The target was a glutaredoxin family protein from Cystobacterineae.

Target sequence: MKVDIYSKPSCSLCDEAIDVVERVRARIPFELRIISILEDPAAMMAWRYDIPVVVMDGEPAFKHRVDEAAFEARLRRG

Starting antibody Fv, numbered sequentially along each chain: VH: QVQLVQSGAEVKKPGASVKVSCKASGYTFTSHYMHWVRQAPGQGLEWMGYINTKRGRTKYNEKFKGKATMTSDTSASTAYMELSSLRSDDTAVYYCARLDDYFDGYDYWGQGTTVTVSS VL: DIVMTQSPSTLSASVGDRVTITCKASQSVFIILAWYQQKPGKAPKLLISDVSKLQSGVPSRFSGSGSGTEFTLTISSLQPDDFATYFCQQSMGEPYTFGQGTKLEIK

All structures were predicted, and changes in binding were scored computationally rather than measured.

The first trial, heavy-chain Y102H, was predicted to be harmless but brought no gain, and was not kept. Histidine preserved this CDR-H3 residue's backbone hydrogen bond to target R48 while giving up the packing against L13, which appeared dispensable here.

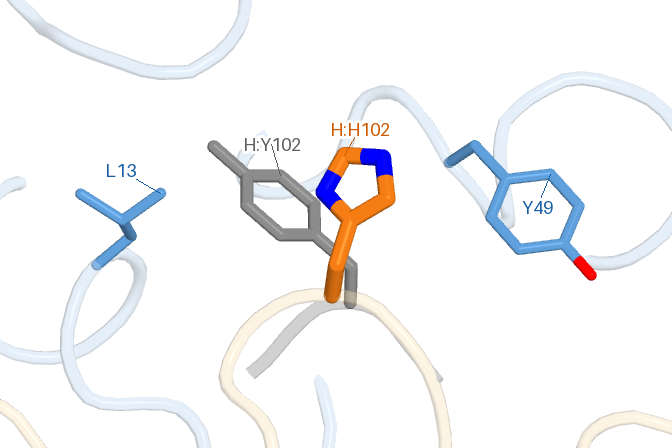
Heavy-chain Y102H beside target L13 and Y49, with the old side chain gray, the new one orange and target residues blue. Here and below, any dashes link polar atoms that lie close in one sampled model; the text counts only contacts that most of the models share.

Heavy-chain Y33Q + Y102F with light-chain D50Y was far inferior by the score. Heavy-chain Y33 had hydrogen-bonded to target D15, and light-chain D50 had formed a salt bridge with target R48. The variant could not be placed reliably, leaving its contacts unknown and the responsible edit unidentified.

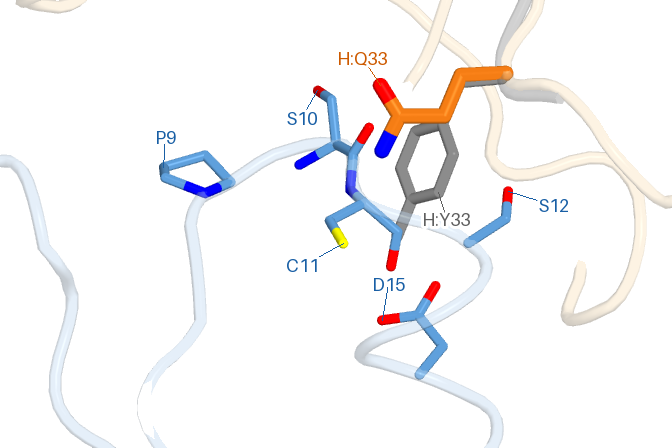
Heavy-chain Y33Q, overlaid on the earlier design's pose, near target P9 to S12 and D15.

Heavy-chain L99K + D104S with light-chain I32V was expected to help greatly, and became the best design so far. The local contacts did not explain this: heavy-chain K99 brought a positive charge close to target K8, heavy-chain S104 lost the aspartate's salt bridges to target K8 and R48, and light-chain V32 only grazed target M44. In CDR-H2, however, K54 and R55 gained salt bridges to target E16, and Y50 settled against target S10. The benefit may have come from a wider adjustment of the interface.

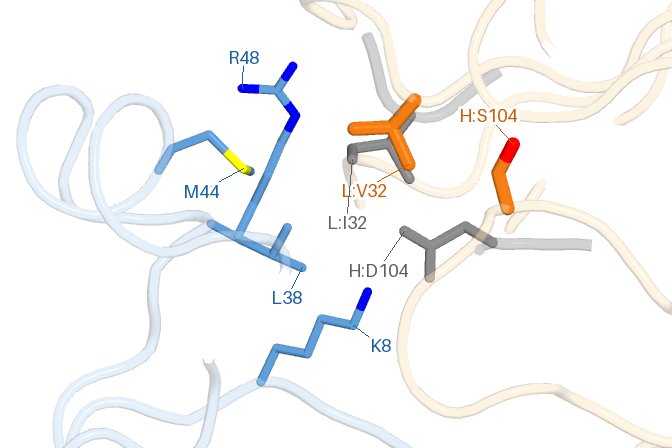
Light-chain I32V and heavy-chain D104S with target K8, L38, M44 and R48.

On this new background, heavy-chain Y50N + R57Y + Y102I was predicted to be very harmful. Heavy-chain Y102 had by then lain against target L13, Y49, D50 and I51, hydrogen-bonding to H64 and the I51 backbone. Isoleucine offers neither a ring nor a hydroxyl, but with three edits and no dependable model of the complex, that explanation remained tentative.

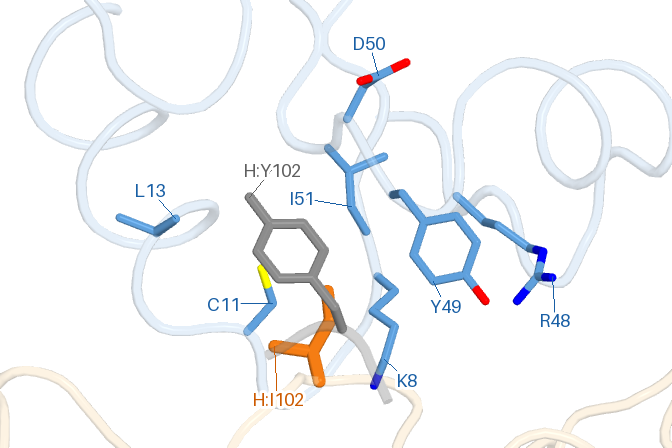
Heavy-chain Y102I among target residues including L13, Y49, D50 and I51.

Light-chain S91E was superior by the score and was carried forward. Both serine and glutamate made only marginal contact with target L38, so no direct interaction accounted for the improvement. Elsewhere, light-chain F30 gained packing against target M45, while heavy-chain Y102 lost its contact with target D50.

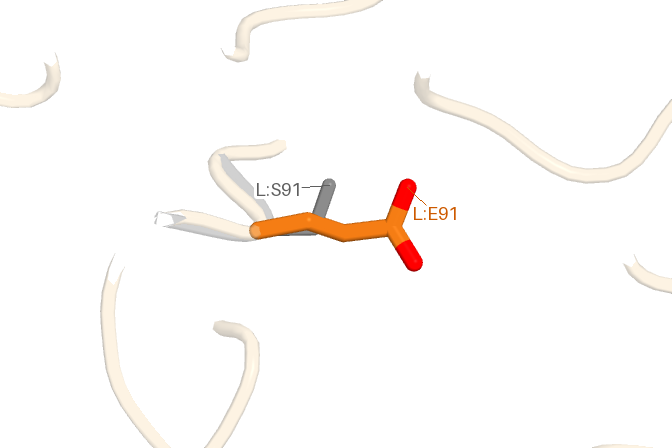
Light-chain S91E, with no target residue near enough to be drawn.

Pairing heavy-chain N52H with light-chain Y96F was expected to hurt. The histidine kept the hydrogen bond to target D15 and added packing there, while either light-chain ring scarcely reached target P9. Heavy-chain K54 and R55 both lost their salt bridges to target E16, perhaps because a bulkier neighbour shifted CDR-H2, although the edits were not separated.

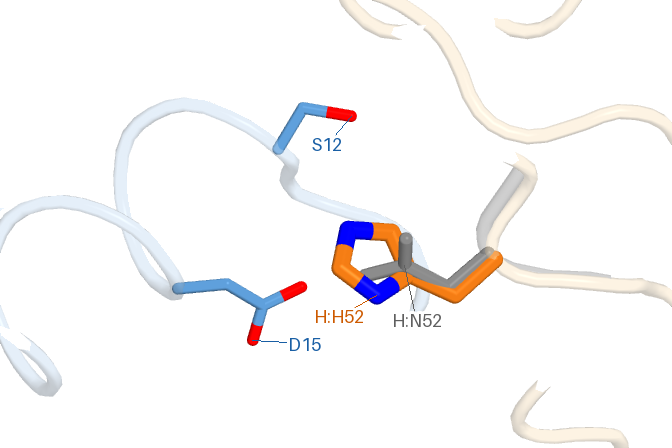
Heavy-chain N52H next to target S12 and D15.

Heavy-chain R55K left the score essentially unchanged, and arginine was retained. Lysine held the salt bridge to target D19 but neither the one to E16 nor the packing against D15. A positive charge reaching D19 seemed sufficient at this position.

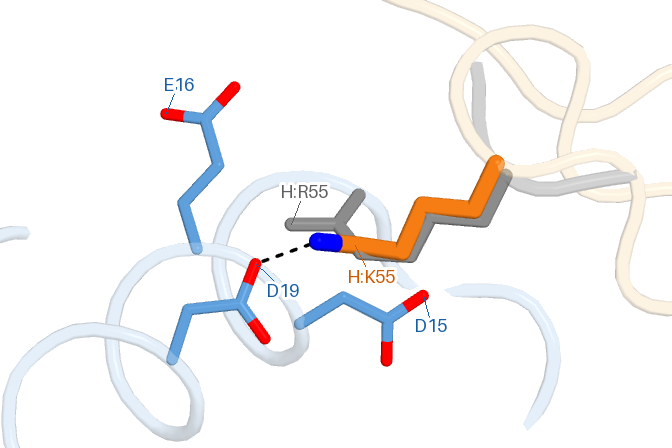
Heavy-chain R55K facing target D15, E16 and D19.

The single edit heavy-chain D101V was predicted to be severely harmful. Aspartate had rested against target C11 and S12 and hydrogen-bonded to the backbone of S12 and L13, whereas valine merely packed against L13. Backbone NH groups exposed at the start of a helix suit a carboxylate, and valine's inability to accept their hydrogen bonds probably explained much of the loss.

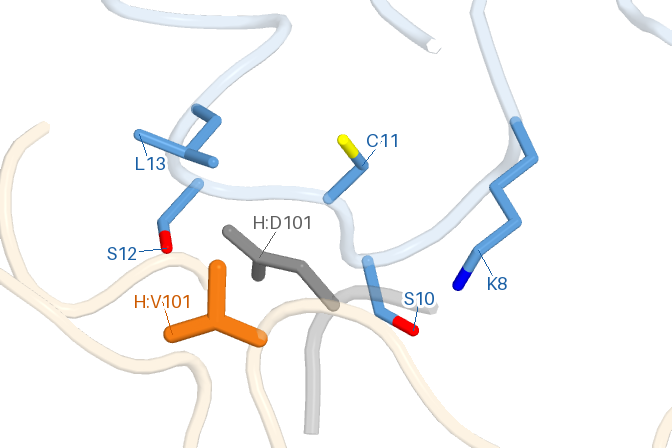
Heavy-chain D101V with target K8 and S10 to L13.

Heavy-chain F103R with light-chain M92F was inferior by the score to the best design so far. Arginine lost the phenylalanine's packing against target Y49 and only brushed it and R48, a residue of like charge. Light-chain F92 still met target L38 but no longer M44. Reduced hydrophobic contact was a plausible cause, though neither edit was tested alone.

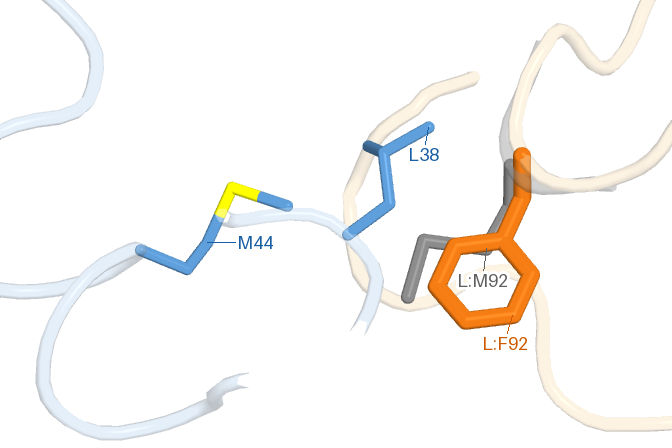
Light-chain M92F beside target L38 and M44.

Heavy-chain Y50T was expected neither to help nor to hurt, and was set aside. By this stage the tyrosine lay at the fringe of target P9 and S10, and threonine remained at the fringe of S10, so the ring apparently contributed little.

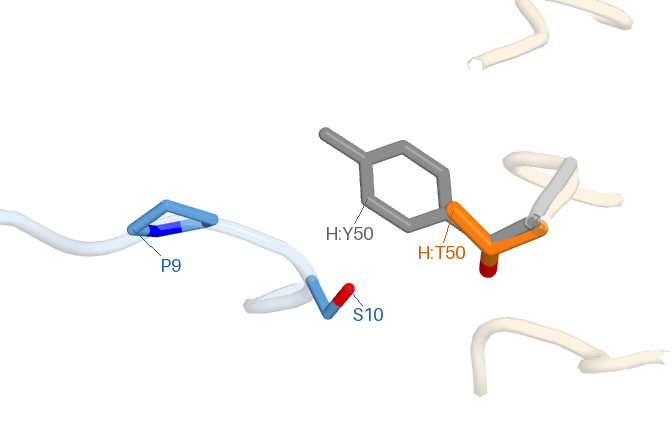
Heavy-chain Y50T near target P9 and S10.

A trial combining heavy-chain Y33N + K99M with light-chain D50I was expected to hurt badly. Heavy-chain Y33 had covered target S10, C11, S12 and D15; the shorter asparagine hydrogen-bonded only to S10, forfeiting the bond to D15. Heavy-chain M99 found no consistent partner. Light-chain I50 lost the salt bridge to target R48 and both the hydrogen bond and packing with Y49. Weakening two separate patches may have compounded the damage.

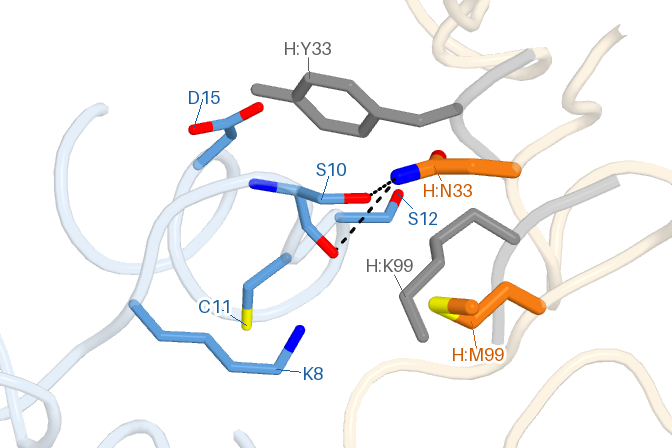
Heavy-chain Y33N + K99M with target K8, S10 to S12 and D15.

Light-chain M92I was predicted to be harmless, without improving on the best design so far. Isoleucine maintained the packing against target L38, and light-chain V32 picked up the contact with target M44 that methionine had made. Either aliphatic side chain seemed adequate for this nonpolar surface.

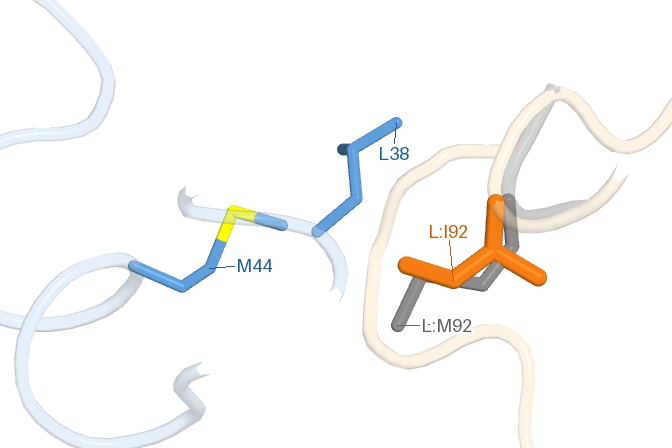
Light-chain M92I alongside target L38 and M44.

By the score, heavy-chain Y102R + S104Y with light-chain D50N was greatly inferior. Heavy-chain R102 still hydrogen-bonded to target H64 but lost the packing against L13, Y49 and I51. Light-chain N50 exchanged the salt bridge with target R48 for a hydrogen bond to its backbone. New packing of heavy-chain Y104 against target K8 and L38 evidently did not compensate.

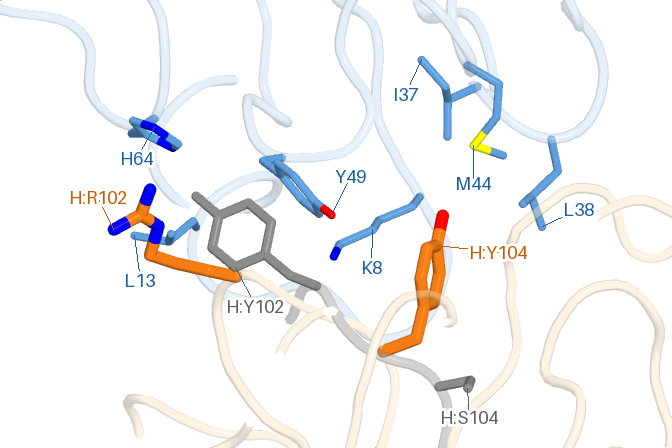
Heavy-chain Y102R + S104Y among target residues including K8, L13, L38, Y49 and H64.

Heavy-chain T30V + F103M was predicted to be neutral and was not adopted. Heavy-chain position 30 stayed peripheral to target S12, while methionine took over the packing against target Y49. This suggested that heavy-chain position 103 did not need an aromatic ring.

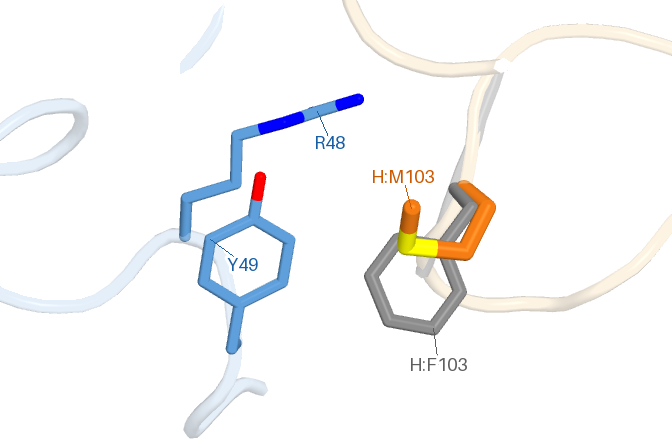
Heavy-chain F103M next to target R48 and Y49.

Heavy-chain R55N + D101M was predicted to be highly harmful. Asparagine lost the salt bridges to target E16 and D19, although heavy-chain K54 switched from the former to the latter. Methionine lay against target S12 and L13 without hydrogen-bonding to their backbone. The result echoed D101V, but the lost positive charge could also have contributed.

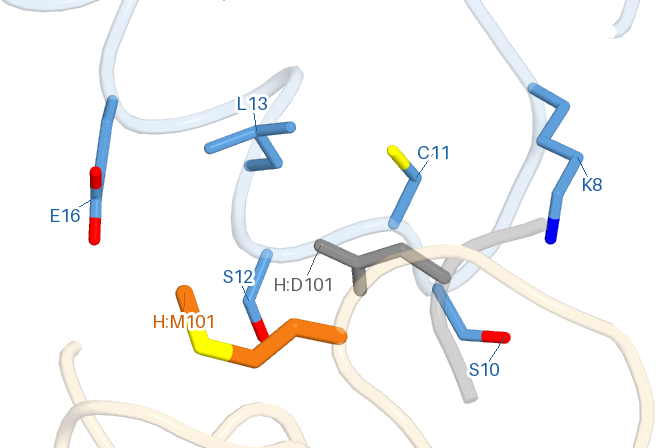
Heavy-chain D101M with target K8, S10 to L13 and E16.

Heavy-chain K99M with light-chain D50Y was predicted to be helpful, and both edits were kept. Methionine retained the packing against target S10 while removing the positive charge near K8. Tyrosine traded the aspartate's salt bridge and hydrogen bond for packing across target M44, R48 and Y49, and light-chain F30 and I31 gained contacts with target P41 and M44, respectively. Relief of repulsion, broader packing or both may have been responsible. Each edit had appeared earlier in a much poorer variant, in both cases alongside a replacement of heavy-chain Y33.

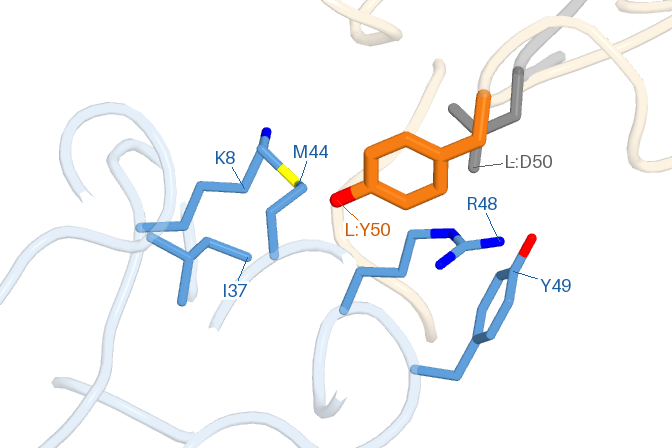
Light-chain D50Y with target K8, I37, M44, R48 and Y49.

This variant was the best overall and far superior to the start by the score, differing from it by heavy-chain L99M + D104S and light-chain I32V + D50Y + S91E.

Final sequence: VH: QVQLVQSGAEVKKPGASVKVSCKASGYTFTSHYMHWVRQAPGQGLEWMGYINTKRGRTKYNEKFKGKATMTSDTSASTAYMELSSLRSDDTAVYYCARMDDYFSGYDYWGQGTTVTVSS VL: DIVMTQSPSTLSASVGDRVTITCKASQSVFIVLAWYQQKPGKAPKLLISYVSKLQSGVPSRFSGSGSGTEFTLTISSLQPDDFATYFCQQEMGEPYTFGQGTKLEIK

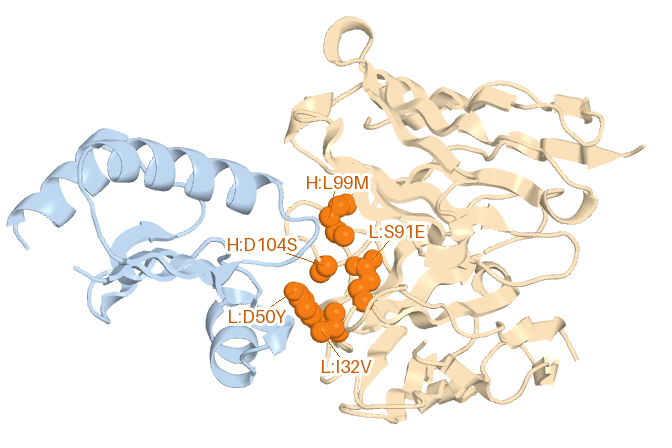
The final complex, with the target pale blue, the binder pale orange and side chains that differ from the start as orange spheres.

Taken together, the predictions favored a polar grip on the target from S10 to D19. This meant heavy-chain aspartate at 101 near the start of the helix, tyrosine at 33 and asparagine at 52 hydrogen-bonding to target D15, and positive side chains at heavy-chain 54 and 55 facing target E16 and D19. Elsewhere they favored mostly nonpolar packing: heavy-chain methionine at 99, a ring at 102 and a hydrophobic residue at 103, with light-chain F30, I31, V32, Y50 and an aliphatic residue at 92 covering the target surface around L38, M44 and Y49. The clearest thing to avoid was a hydrophobic replacement of heavy-chain D101. Smaller polar residues at heavy-chain 33, histidine at 52, isoleucine at 102 and arginine at 102 or 103 were also disfavored, although that evidence came only from combined edits.